# Shaping a minibinder against a Microvirga DUF6894 protein

A tryptophan stood out at this binding site, on a strand whose backbone was available for pairing with another protein. Beside that strand, a helix and the neighbouring sheet formed a hydrophobic groove with charged rims. The target was a DUF6894 domain-containing protein from Microvirga, and the sequence used may represent just one domain.

The target sequence was: MPRFFVHVRSNGHCWSYDEFGLDFPDVETARRRTLRAAHDLIGVFAARGQDPRDHAVEIENEAGEVVWHMPFSELFLRDL

The starting design, an 86-residue minibinder, was: MPEANRFRVEMEDEGDSAVVTVTGRDAAGAEFQSRIRFAVPPDELRDSEDDREDLADALFMRLSLHDPGVRWDYDLIRDEVRRALR

Computed backbone of the complex, before any changes:
Amino acid sequence: MPRFFVHVRSNGHCWSYDEFGLDFPDVETARRRTLRAAHDLIGVFAARGQDPRDHAVEIENEAGEVVWHMPFSELFLRDL
Amino acid sequence: MPEANRFRVEMEDEGDSAVVTVTGRDAAGAEFQSRIRFAVPPDELRDSEDDREDLADALFMRLSLHDPGVRWDYDLIRDEVRRALR
């Protein structure tokens, strides 16, 4: 099962780099799981009465290629 | 909404970063472990609430990726970050 590394950039510059990764059957599954996690975090901001933070996520494969990049702003527009 | 307080955060100082290890247990009782490198060292984390919040956001993402069926408690994640920095 291929391994994917999900990185998070916080508020434009502070990175959280995934060192272990997670196994997903394909990029589509990794993307959907990451999208769900980001959605849940945005729900936390809303529940706390906070403006959404403009984080971003990146998914890397085992070859070190970025296979997906998504700023949270894309989720704000879809959900709101 | 199920609550899942079955995780622990440990932190190592790596100079210009914090290496953060999350150990938890999923709904089936299986242990999972994840490690991230956060680009703020622990000394700066102790002095910056904004950086601690950014780390908590990243950790929430990590836990949700491991077990999306659980509503992870953001305030408990913040508590664990503070504990790991003591």

The binder's third strand paired with the target backbone at Trp15, Tyr17 and Glu19. Its second helix lay along the groove, and its third helix reached target Arg48.

All structures and binding outcomes here were computational estimates, and none was measured. A script chose each substitution and applied it to the baseline, meaning the best design up to that point. Let us take the variants in order.

## 1. Phe38Leu

Phe38Leu, on the binder's third strand, was predicted to be neutral. The phenylalanine had rested against target Cys14 and Ser16, whereas leucine met Trp15 and Ser16. Binder Leu45 and Asp54 also reached the tryptophan, while binder Glu53 lost its salt bridge to target Arg53. An aromatic ring seemed unnecessary here, but with no net gain, phenylalanine stayed.

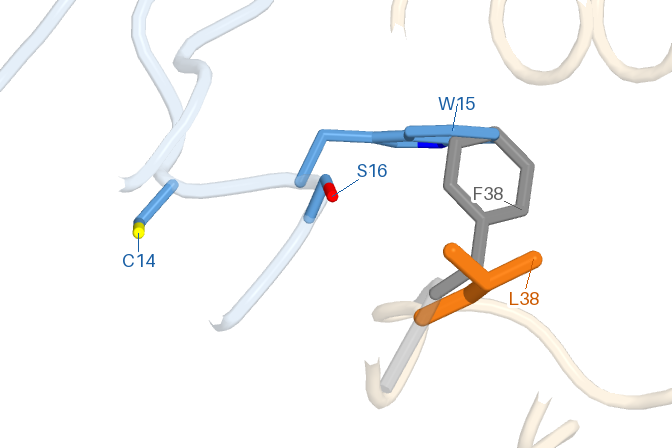
Phe38Leu is shown with the old side chain in gray, the new one in orange, and target Cys14, Trp15 and Ser16 in blue. Only one of the repeated predictions is pictured each time, with dashes for its possible hydrogen bonds; some don't hold up in repeat predictions, and the text doesn't count them.

## 2. Gln33Leu

Earlier on the same strand, Gln33Leu was level with the baseline by the score. Both side chains leaned on target Phe20. Leucine might have seemed the more natural partner for an aromatic ring, but it found no additional contact and was not kept.

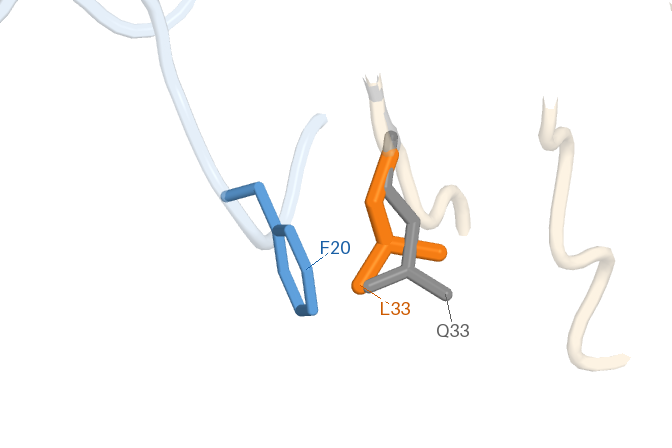
Gln33Leu is shown beside target Phe20.

## 3. Phe60Met

Phe60Met, in the second helix, was expected neither to help nor to hurt. Methionine covered the same target residues as the ring had: Asp40, Leu41 and Val44. A flexible hydrophobic chain apparently served equally well, and a few new contacts from binder Ile36 and Asp54 did not change the baseline.

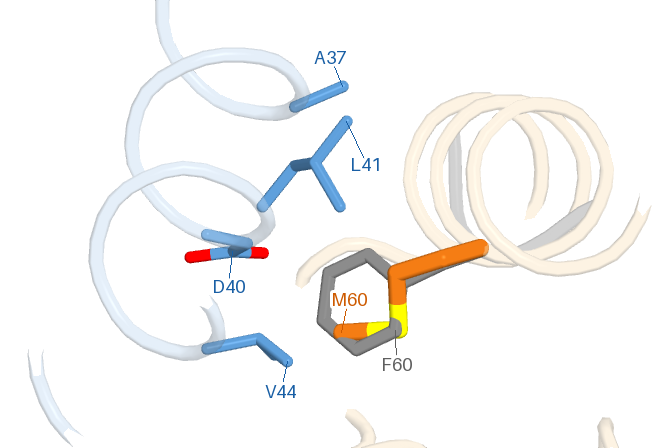
Phe60Met appears with target Ala37, Asp40, Leu41 and Val44.

## 4. Phe60Asn

Phe60Asn put a small polar residue at that position and was predicted to be neutral. Asparagine kept the packing on target Leu41 but gave up Asp40 and Val44, while binder Ser64 gained a hydrogen bond to target Asp40. That bond may have compensated, or the ring may have contributed little to begin with. Phe60 remained, though the position looked tolerant.

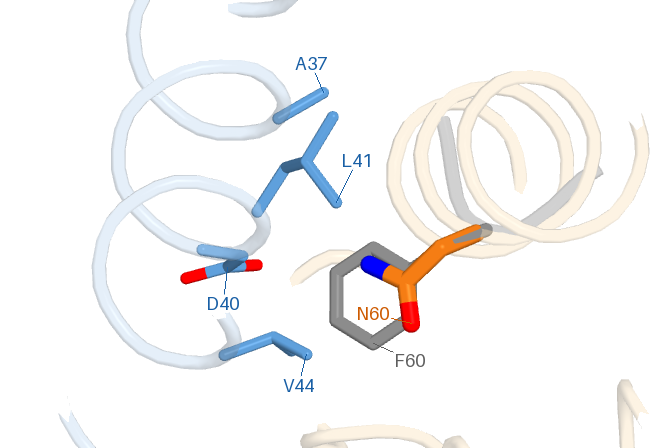
Phe60Asn is drawn against target Ala37, Asp40, Leu41 and Val44.

## 5. Val40Ile

The Val40Ile variant, altered in the loop after the third strand, was expected to bind about as well as the baseline. Valine had only grazed target Cys14, and isoleucine, one carbon larger, settled against it. So small an addition of packing apparently counted for little, and valine was retained.

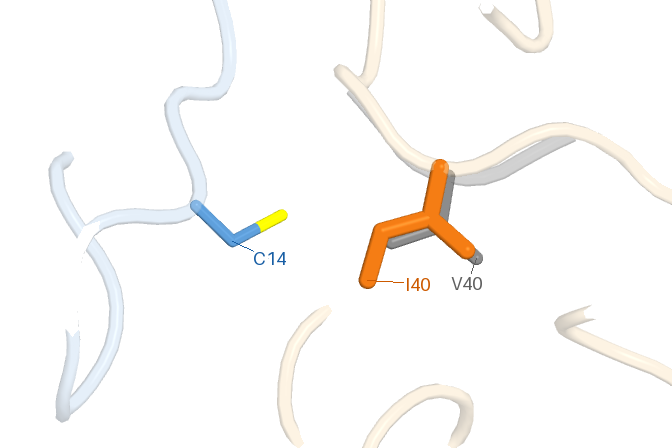
Val40Ile is shown next to target Cys14.

## 6. Asp75His

In the third helix, Asp75His was predicted to make little difference. Aspartate had formed a salt bridge with target Arg48, whereas histidine found no lasting partner. Binder Glu53 and Asp57 also lost their bridges to target Arg53.

In exchange, binder Tyr74 hydrogen-bonded to target Arg48, and binder Arg78 no longer sat near that like charge. These changes may have cancelled out, and the baseline stood.

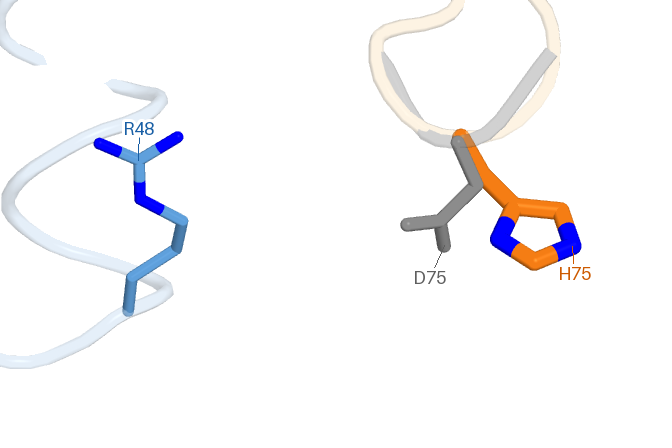
Asp75His appears alongside target Arg48.

## 7. Gln33Arg

Gln33Arg was neither superior nor inferior by the score, and it was set aside. Arginine lay against target Phe20 just as glutamine and leucine had. With polar, hydrophobic and charged residues performing alike, this strand position seemed to ask little of its side chain.

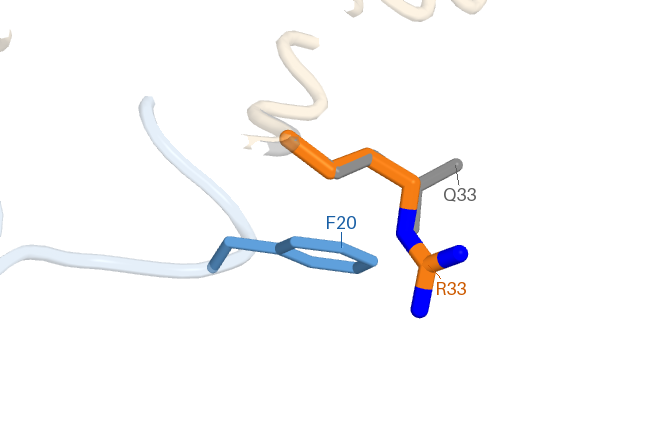
Gln33Arg is drawn with target Phe20.

## 8. Met61Lys

Met61Lys, in the second helix, was predicted to be severely deleterious and was discarded. Methionine had reached into the groove among target Val8, Ala37, Ala38 and Leu41. The lysine variant could not be placed reliably on the target, so its contacts were unknown.

Although the two side chains are similar in length, lysine ends in a charge that is costly to remove from water. Burying it among nonpolar residues was the likely problem.

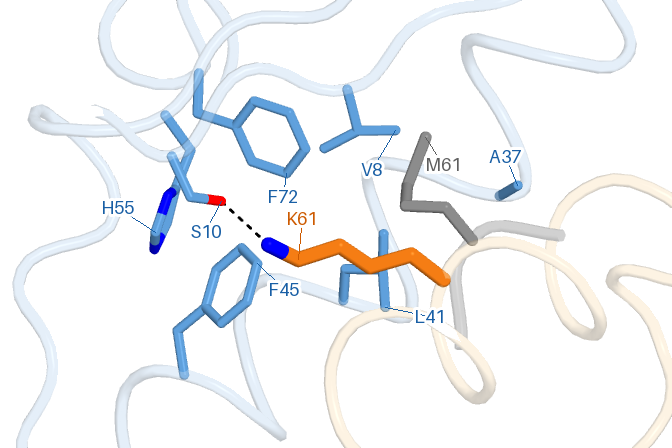
Met61Lys is shown among target residues including Val8, Ala37, Leu41 and Phe72.

## 9. Leu65Gly

One helical turn along, Leu65Gly was expected to give a weaker binder. Leucine had nestled among target Val6, Leu22, Arg33, Thr34 and Ala37. Glycine preserved only the backbone hydrogen bond to target Arg33, and a new contact between binder Tyr74 and target Leu41 did not make up the difference. The substitution probably left a cavity and may also have loosened the helix, so leucine stayed.

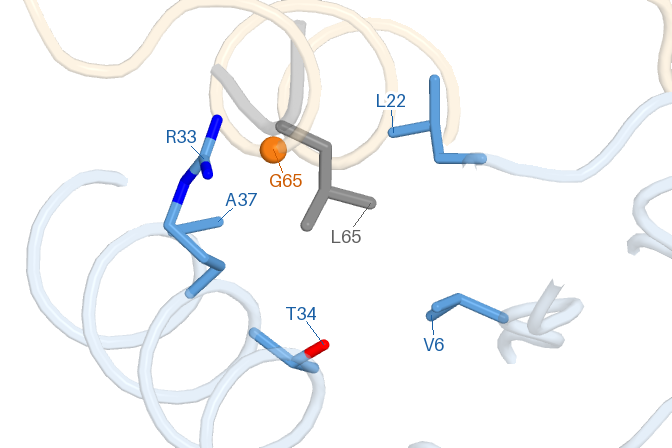
Leu65Gly appears with target Val6, Leu22, Arg33, Thr34 and Ala37.

## 10. Asp54Met

Asp54Met, earlier in the second helix, was superior by the score and became the new baseline. Aspartate had touched target Ser10 and hydrogen-bonded to Asn11. Methionine gave up that bond and packed against target Ser10, Asn11 and Cys14. Farther along, binder Met61 added contacts with target Val57 and Phe72, and binder Ser64 hydrogen-bonded to target Asp40.

A plausible reading was that this spot suited a flexible nonpolar chain better than a partly buried charge, allowing the helix to sit more snugly.

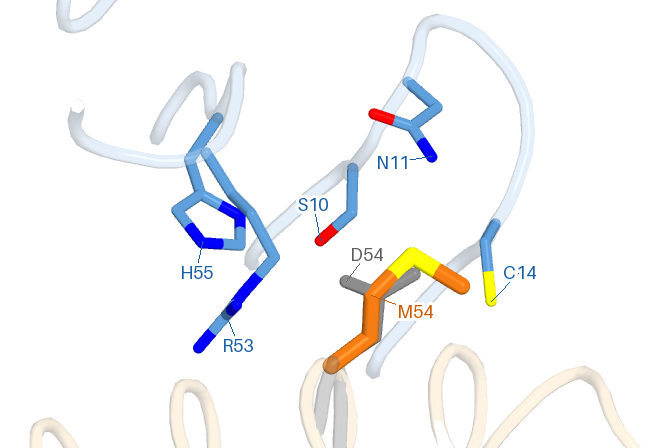
Asp54Met is shown near target Ser10, Asn11, Cys14, Arg53 and His55.

## 11. Ile36Leu

Ile36Leu, on the third strand, was predicted to be beneficial and was carried forward with Met54. In the baseline, isoleucine had only brushed the target stretch from Ser16 to Glu19, whereas leucine rested on Asp18. Binder Phe38, Val40 and Asp51 all gained contact with target Trp15. Meanwhile, binder Phe38 and Met54 left target Cys14, and Met61 left target Val57.

The two residues are isomers, which pointed to shape as the cause. Moving the branch away from the backbone may have let the binder close around the tryptophan.

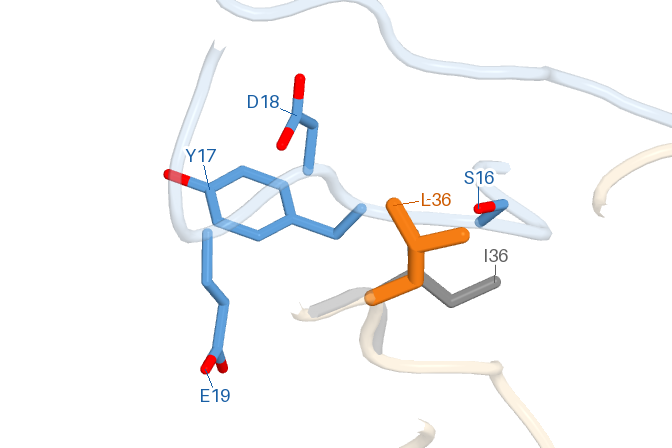
Ile36Leu is drawn beside target Ser16, Tyr17, Asp18 and Glu19.

## 12. Arg35Met

Next door on the strand, Arg35Met was expected to hurt binding and was not adopted. Methionine preserved the backbone pairing with target Glu19 and the packing on Glu19 and Phe20, but it could not replace arginine's salt bridge to that glutamate. Hydrogen bonds from the binder's Met54 backbone to target Trp15, and from binder Ser64 to target Asp40, also disappeared. Since local packing survived, the missing positive charge was the simplest explanation.

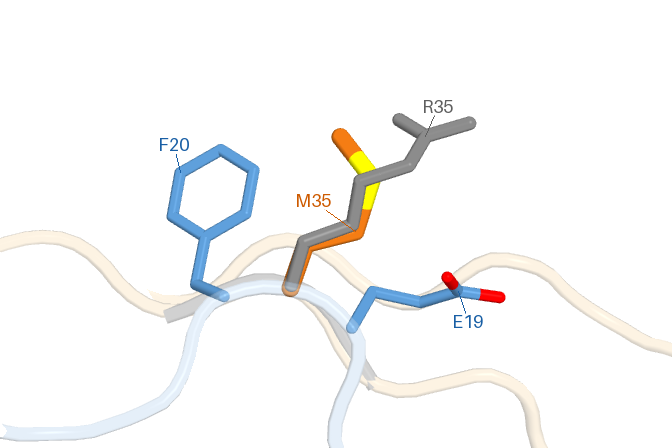
Arg35Met appears with target Glu19 and Phe20.

## 13. Asp57Thr

Asp57Thr, in the second helix, was far inferior by the score, leaving the baseline unchanged. Aspartate had lain against target Leu41, Phe45 and His55, with a hydrogen bond to His55 and a salt bridge to Arg53. Threonine retained only the Leu41 contact.

Binder Phe38 and Ala39 also lost their packing on target Trp15, and Ala39 lost its backbone pairing there. Threonine's branched, uncharged side chain may have both broken the polar network and shifted the binder enough to fray the strand pairing.

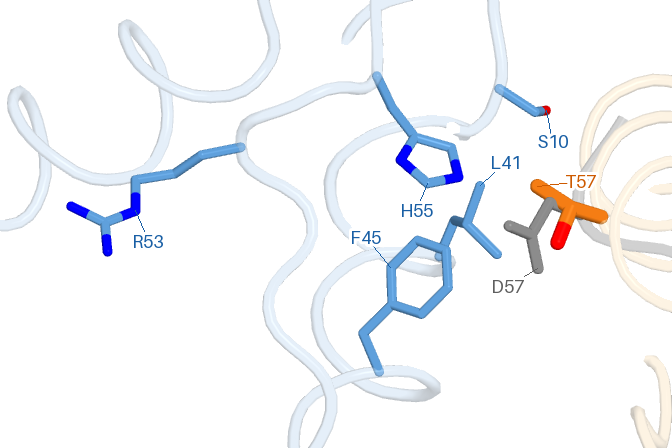
Asp57Thr is shown with target Ser10, Leu41, Phe45, Arg53 and His55.

## 14. Asp51Trp

With Asp51Trp, near the start of the second helix, the variant was expected to be a much weaker binder and was dropped. Aspartate had sat against target Trp15, but the new indole met Cys14 instead. Target Trp15 also lost its contact with binder Val40 and its hydrogen bond with the Met54 backbone. The bulky ring probably disturbed the close fit there, although removing an acid from the start of a helix could have contributed too.

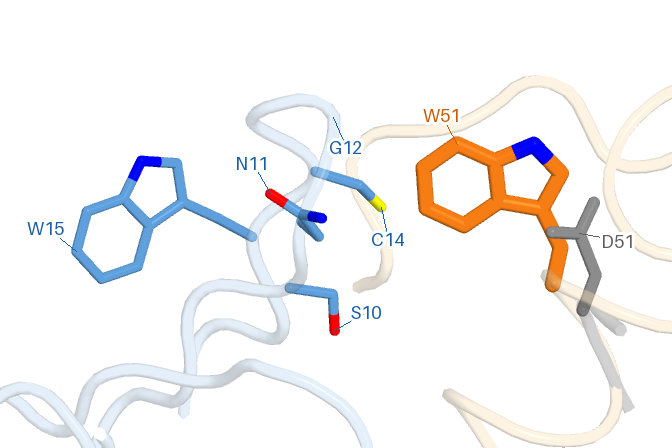
Asp51Trp is drawn near target Ser10, Asn11, Gly12, Cys14 and Trp15.

## 15. Glu53Arg

Glu53Arg reversed a charge on the second helix and was predicted to be strongly deleterious. The binder's glutamate had paired with the target's Arg53, while the new arginine merely skimmed target Gln50. Binder Phe38 and Ala39 again came away from target Trp15, breaking Ala39's backbone pairing.

Earlier variants had lost this salt bridge at no predicted cost, so its absence alone seemed insufficient. Repulsion from the target's arginine-bearing rim was a likelier cause, and glutamate stayed.

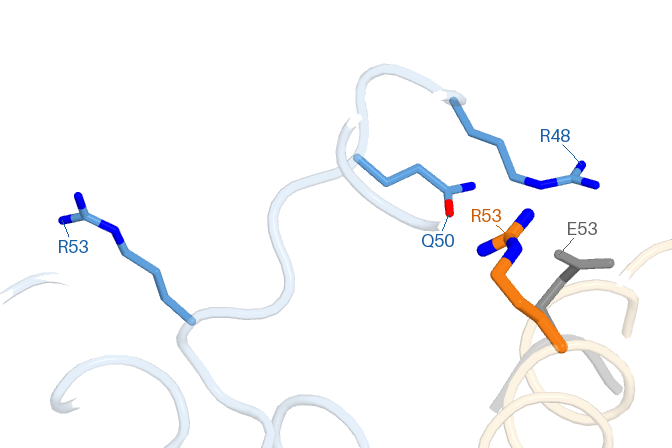
The binder's Glu53Arg appears opposite target Arg48, Gln50 and Arg53.

## 16. Asp57Gly

Asp57Gly was inferior to the baseline by the score and was not kept. Glycine scarcely reached target Leu41 and Phe45, and it lacked aspartate's polar links to target Arg53 and His55. Binder Glu53 switched from target Arg53 to Arg48. Binder Val40 and Asp51 left target Trp15, although Ala58 reached it and Met54 found target Phe45.

Both substitutions at position 57 thus suggested that aspartate's interactions mattered. Glycine may have cost less than threonine because it left room for repacking and preserved the strand pairing.

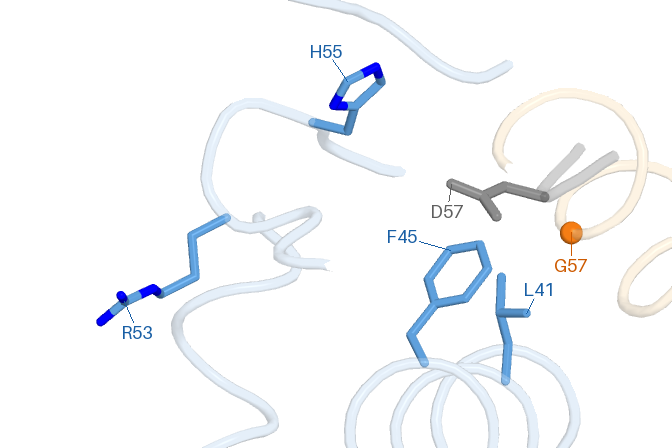
Asp57Gly is shown beside target Leu41, Phe45, Arg53 and His55.

## The final design

The best design overall carried Ile36Leu + Asp54Met. It was far superior to the starting design by the score, and its interface was predicted with confidence.

Its sequence was: MPEANRFRVEMEDEGDSAVVTVTGRDAAGAEFQSRLRFAVPPDELRDSEDDREMLADALFMRLSLHDPGVRWDYDLIRDEVRRALR

In this model, target Trp15 was surrounded by binder Phe38, Ala39, Val40, Asp51 and Met54, with the methionine also touching target His55.

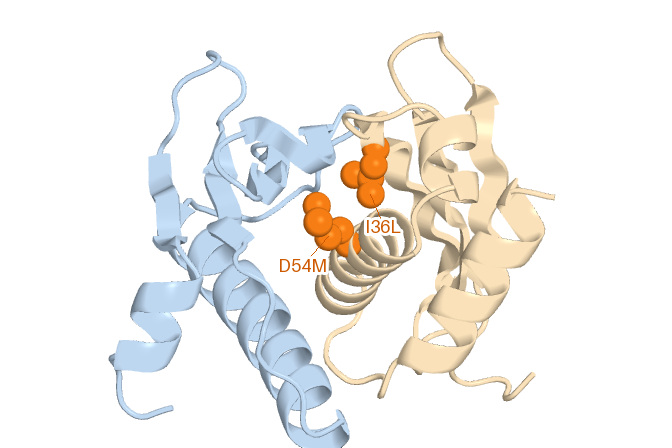
The whole final complex is shown with the target in pale blue, the binder in pale orange, and the Ile36Leu + Asp54Met side chains as orange spheres.

## What this target wanted from a binder

The predictions favored a strand that paired with the target backbone through binder positions 35, 37 and 39, alongside a helix that filled the groove with hydrophobic Met61 and Leu65. They preferred leucine to isoleucine at 36 and methionine to aspartate at 54, a combination that came with close packing around target Trp15. At the rims they favored complementary charges: binder Arg35 facing target Glu19, and binder Glu53 and Asp57 facing target Arg53, with Asp57 also hydrogen-bonding to target His55.

Binder positions 33, 38, 40, 60 and 75 tolerated the substitutions tried but gained nothing from them. The predictions argued against putting a charge in the groove at 61, removing the side chain at 65, adding a bulky ring at 51, neutralizing 35 or 57, and placing a positive charge at 53.